An arginine jutted from one helix of the target, an ABM domain-containing protein from Alphaproteobacteria. Beside it lay a largely hydrophobic patch of helices and strands, bordered by a loop bearing acidic residues, and this was the site for our nanobody. Every structure and every effect on binding here was inferred by computation, and none was observed in an experiment.

The target sequence was: MLKYVSNVRFKVSSGKRDEMLELHENFNISDYEGALSFQLVDCGEDRFFSTIVWENENSLVEARPALIAFLDKCRPILDEITPELGVTDPLSGKLIFEV

The nanobody started as: QVQLQESGGGLVQSGGSLRLSCAASRNISSLSATGWYRQAPGNQRELVASIFSLGSTLYVDSVKGRFTISRDIAENTVYLQMNSLNPEDTAVYYCKGTENEMYFRFTYWGKGTQVTVSS

Numbering ran sequentially along each chain, with no antibody scheme. Each round made a mutation in the parent, the best nanobody so far.

We began in CDR3 with Y103H. The tyrosine lay against target Ser6, Asn7, Val8, Ile52, Leu60 and Leu67, with hydrogen bonds to Ser50 and, through its backbone, Ser92. The mutant ranked far lower. Histidine bonded to target Ser6, and binder Met102 reached target Val8, but the links to Ser50, Leu60 and Ser92 disappeared. A smaller, more polar ring probably suited this partly greasy pocket poorly.

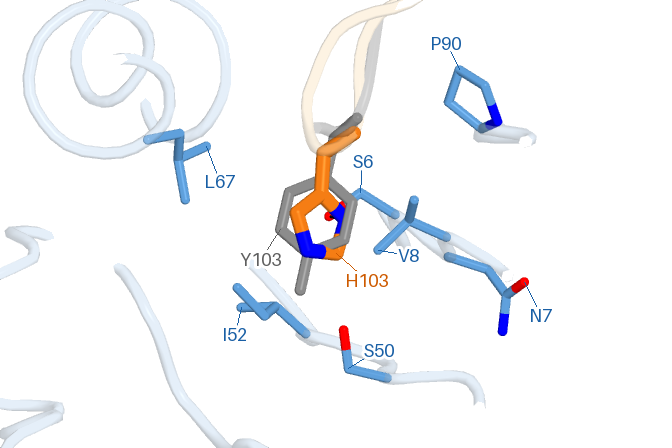
Y103H, with the old side chain in gray, the new one in orange, and target residues including Ser6, Ser50 and Ile52 in blue. Only one of the repeated predictions is pictured each time, with dashes for its possible hydrogen bonds; the text counts only contacts that most of the models share.

Next came S32H in CDR1, where serine only grazed the target loop from Pro83 to Gly86. It was predicted to be deleterious. Histidine met target Leu85 and bonded to the Glu84 backbone, while binder Ser53 bonded to target Glu80. Those gains did not explain the drop, though the ring may have crowded the loop.

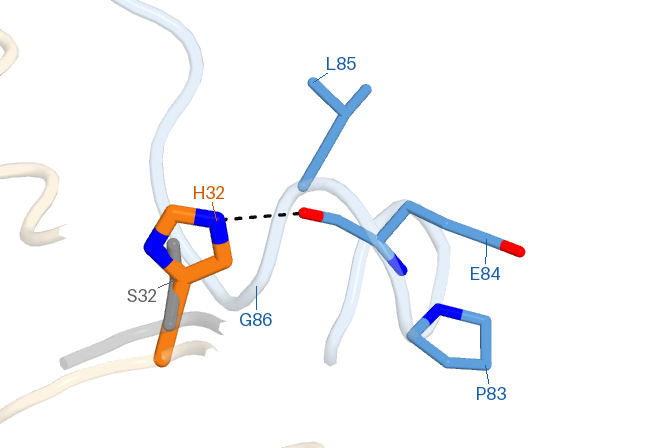
S32H beside target Pro83 through Gly86.

N100E replaced a CDR3 asparagine that hydrogen-bonded to the target backbone at Leu85 and Thr88 and rested on Pro90. This design ranked far below the parent and could not be placed reliably on the target. Glutamate lacked the amide's hydrogen-bond donor, and its charge was probably unwelcome by an acidic loop.

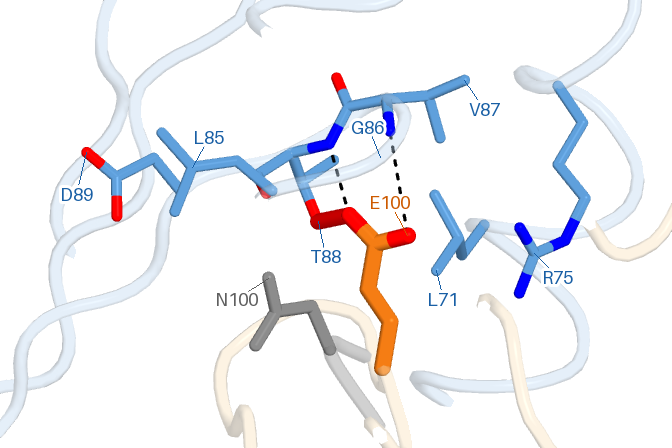
N100E with target Leu85, Thr88 and Asp89.

In CDR2, S56G removed a side chain that just brushed target Pro83. The prediction was neutral, and the parent stayed. Glycine made no lasting contact, suggesting that there had been little to lose.

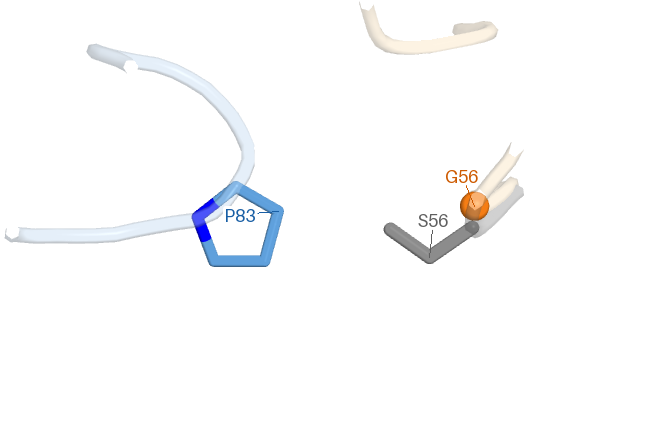
S56G near target Pro83.

R105E reversed the charge of a CDR3 arginine that formed a salt bridge with target Asp89, leaned on Pro90 and bonded to that proline's backbone. It was predicted to be strongly deleterious. No dependable model of the complex emerged, plausibly because glutamate and the target aspartate repelled each other.

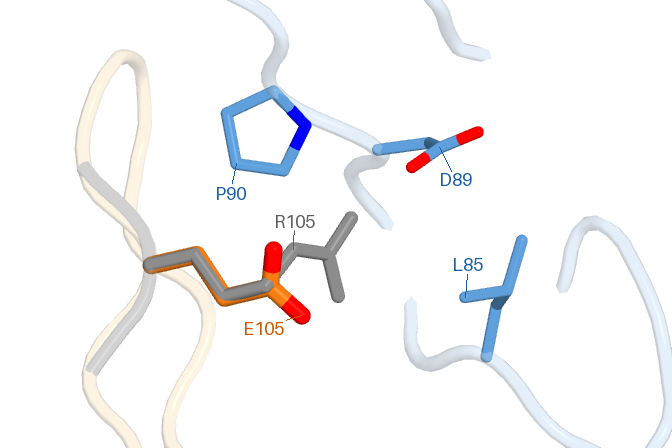
R105E with target Asp89 and Pro90.

S32T added a methyl group to the binder serine that skimmed the target loop around Leu85. The mutant ranked higher and became the parent. Threonine settled against that leucine, probably supplying some hydrophobic contact while remaining small and keeping a hydroxyl.

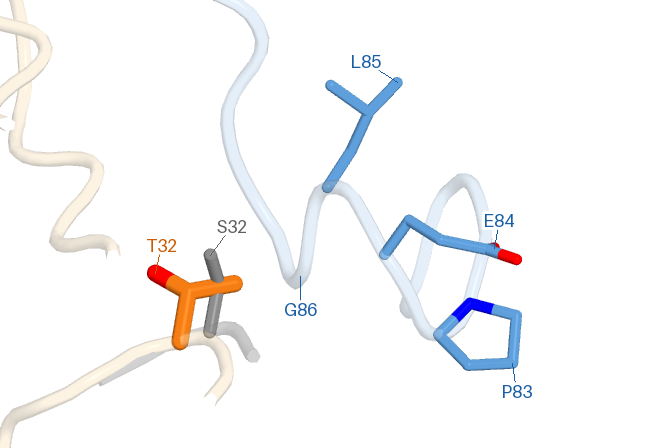
S32T alongside target Glu84 and Leu85.

Then came F104H, at a CDR3 phenylalanine lying across target Leu60, Val61 and Arg64, the helix arginine. The result ranked far lower than the new parent. Histidine scarcely reached target Arg64 and Pro90, and binder Arg105 lost its bond to the Pro90 backbone. The helix face apparently needed a nonpolar ring.

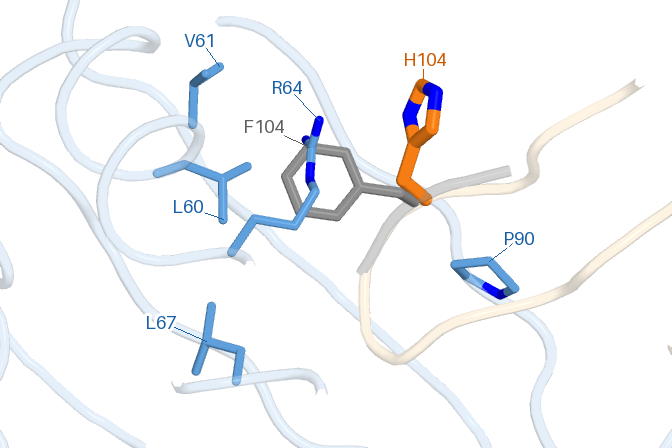
F104H facing target Leu60, Val61 and Arg64.

F52Q exchanged the CDR2 phenylalanine that covered target Pro83 and Glu84. The predicted effect was severely deleterious. Glutamine retained only the proline contact, and a flexible amide was probably a poor substitute for a flat aromatic face against that residue.

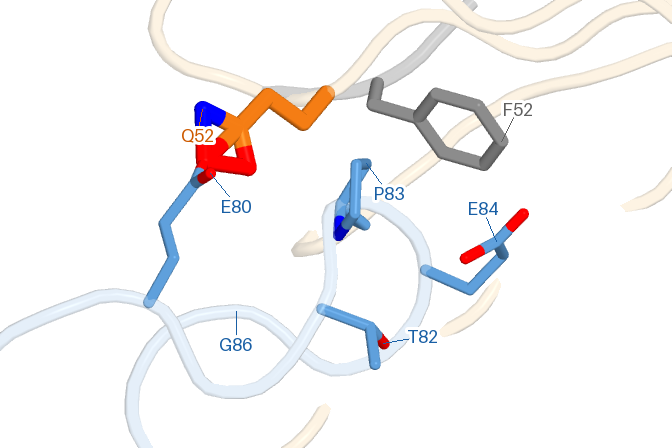
F52Q over target Pro83 and Glu84.

Y103H returned on the Thr32 parent, whose tyrosine still spanned the target's strands and helix. Again it ranked far lower. The same contacts with target Ser50, Leu60 and Ser92 were lost, so the CDR1 mutation seemed to have left this pocket's preferences untouched.

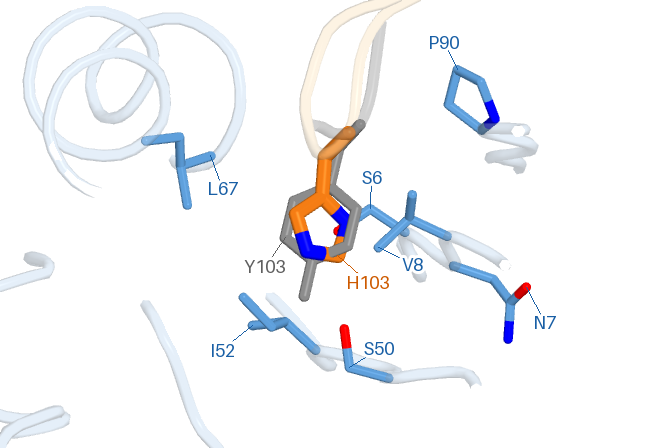
Y103H among target Ser6, Val8, Ser50 and Ile52.

With R105Y, tyrosine replaced the arginine that held target Asp89 and Pro90. This mutation was predicted to be highly deleterious. The ring only skirted the proline, and binder Met102 slipped off target Leu67. Losing the salt bridge and backbone bond was the likely cost.

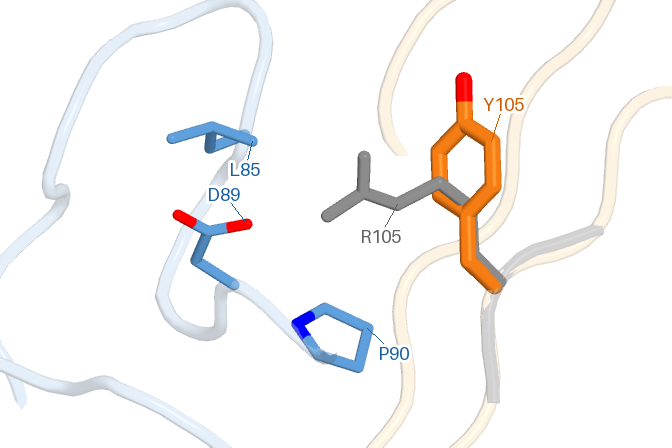
R105Y next to target Asp89 and Pro90.

T32I enlarged the binder threonine resting on target Leu85 and removed its hydroxyl. The design ranked far beneath its parent. Isoleucine touched target Gly86 as well as Leu85, so lost packing was no explanation. Extra bulk or the missing hydroxyl may have mattered.

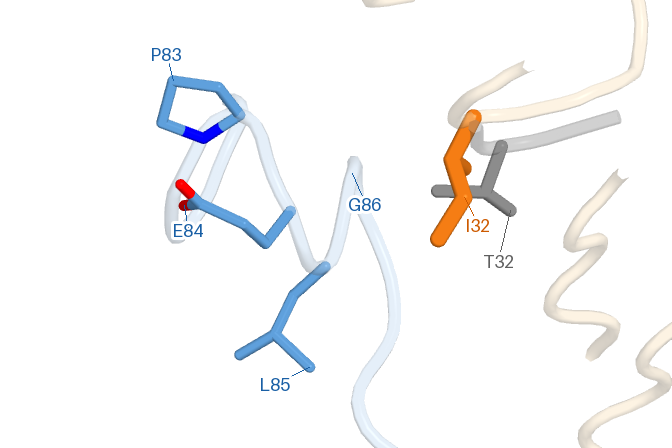
T32I by target Leu85 and Gly86.

N100S shortened the asparagine that bridged the target backbone at Leu85 and Thr88. It ranked lower. Serine hardly engaged them, and the bonds from binder Tyr103 to target Ser92 and from binder Arg105 to target Pro90 vanished. New ones joined binder Ser53 to target Glu80 and binder Arg105 to target Thr88, but serine seemed too short to hold CDR3 in register.

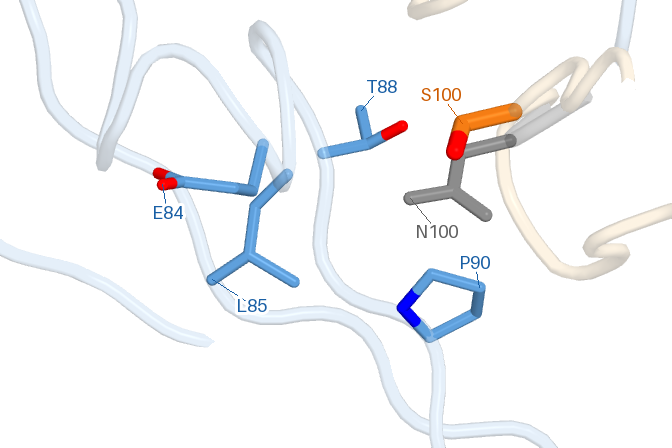
N100S near target Leu85, Thr88 and Pro90.

R105F put a plain aromatic ring where arginine had paired with target Asp89 and bonded to Pro90. The prediction was deleterious. Phenylalanine made only glancing contact with the proline, while binder Met102 lost target Leu67 and binder Tyr103 lost target Leu60. Hydrophobic bulk apparently could not replace charge and hydrogen bonding.

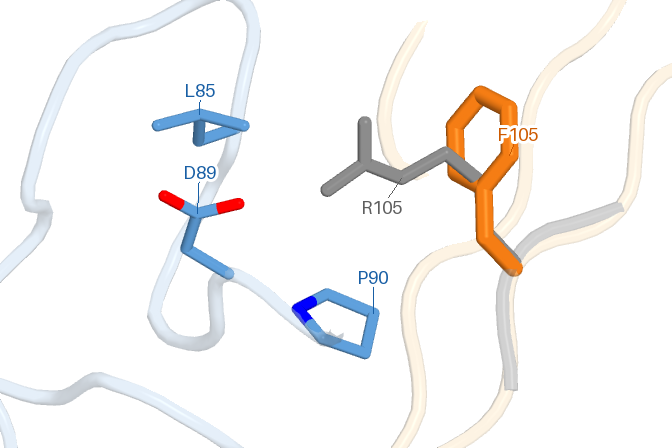
R105F beside target Asp89 and Pro90.

Y103S removed the ring that sat among target Val8, Ile52 and Leu67 and bonded to Ser50. This mutant ranked lower, keeping only target Leu60 and the backbone bond to Ser92. An emptied pocket was the probable cause. Serine cost less than histidine had, perhaps because those remaining contacts survived.

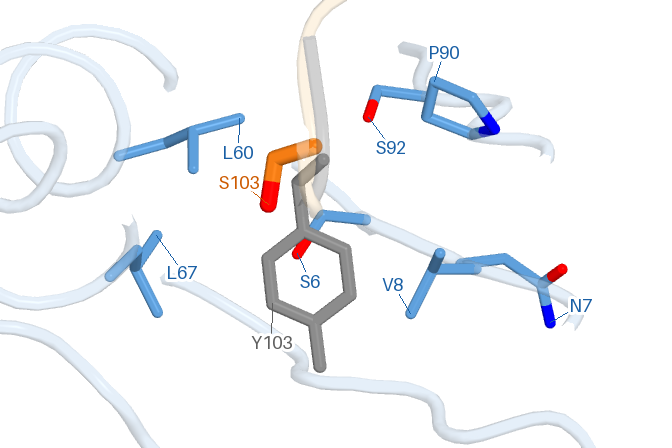
Y103S with target Val8, Leu60, Leu67 and Ser92.

M102W brought tryptophan to the CDR3 position where methionine touched target Leu67, Phe70 and Leu71. It was predicted to be beneficial and joined Thr32 in the parent. Tryptophan kept those partners and added target Val8, Phe10, His24 and Thr88. Its broad indole probably filled space that methionine had left open between helices and strands.

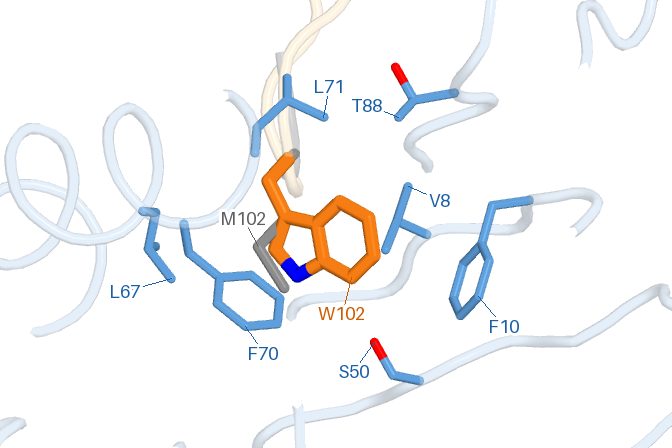
M102W among target Val8, Phe10, Leu67, Phe70 and Leu71.

Y103H was then tried beside Trp102, with tyrosine still in its pocket and bonded to target Ser50 and Ser92. It ranked lower, though less steeply than before. Histidine now bonded to target Ser6, Asn7 and Ser50, and binder Phe104 reached target Leu67. That probably compensated only in part for histidine's missing contacts with target Leu60, Leu67 and Ser92.

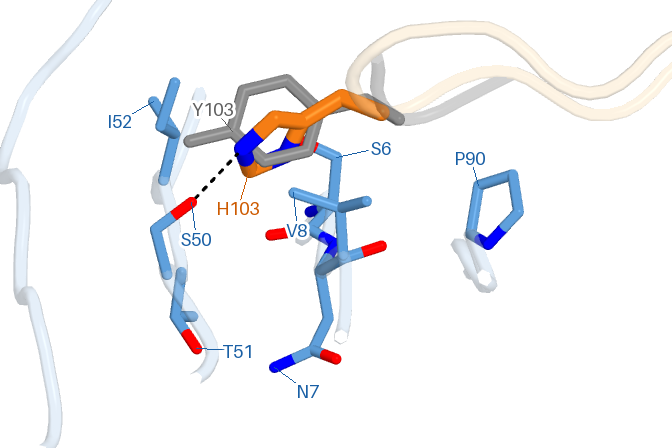
Y103H against target Ser6, Asn7, Ser50 and Thr51.

T32Y set a large ring where threonine met target Leu85. The mutation was predicted to be strongly deleterious, and the nanobody's placement became uncertain. Together with histidine and isoleucine, this suggested little spare room beside the loop.

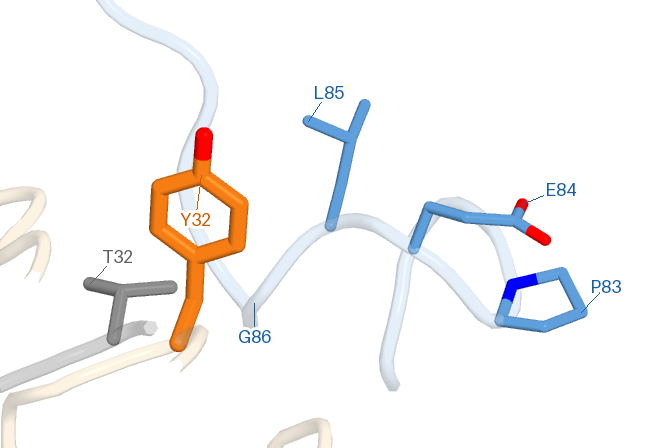
T32Y at target Pro83 through Gly86.

F104T put a small polar residue in place of the ring covering target Leu60, Val61 and Arg64. It ranked below the parent. Threonine merely brushed target Leu60 and Pro90, presumably lacking the nonpolar surface to cover the helix.

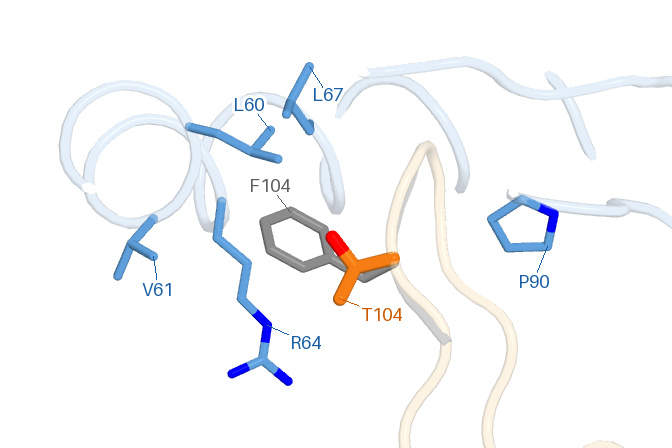
F104T opposite target Leu60, Val61 and Arg64.

The best design overall carried S32T and M102W. It ranked higher than the start and its interface was predicted with confidence, although binder Arg26 sat near the like charge of target Arg64.

Its sequence was: QVQLQESGGGLVQSGGSLRLSCAASRNISSLTATGWYRQAPGNQRELVASIFSLGSTLYVDSVKGRFTISRDIAENTVYLQMNSLNPEDTAVYYCKGTENEWYFRFTYWGKGTQVTVSS

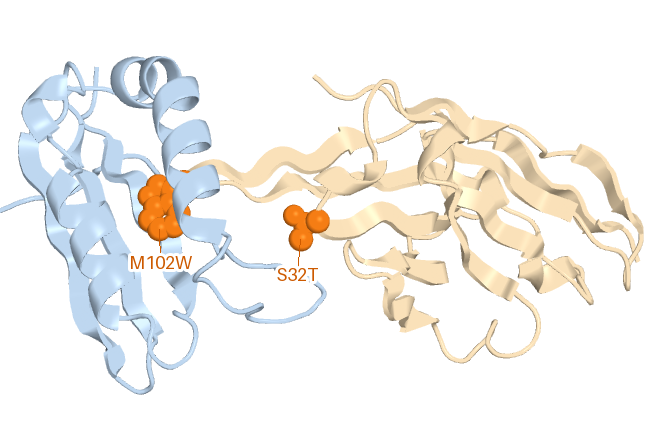
The final complex, with the target in pale blue, the nanobody in pale orange, and the S32T and M102W side chains as orange spheres.

So what did this target want? The predictions favored an interface carried by the binder's CDR3: a large aromatic at 102 to fill the hydrophobic pocket, tyrosine at 103 to combine packing with hydrogen bonding, and phenylalanine at 104 across the helix. Along the target loop they favored an asparagine amide at 100 for the backbone and arginine at 105 for target Asp89. Binder Glu101 formed a salt bridge with target Arg64 and binder Phe106 lay against it, though neither was varied.

Outside CDR3, they favored phenylalanine at binder position 52 and the modest bulk of threonine at 32, while 56 tolerated glycine. They argued against anything larger at 32, acidic side chains at 100 or 105, neutral rings in place of that arginine, and smaller polar substitutes for the aromatics at 52, 103 and 104.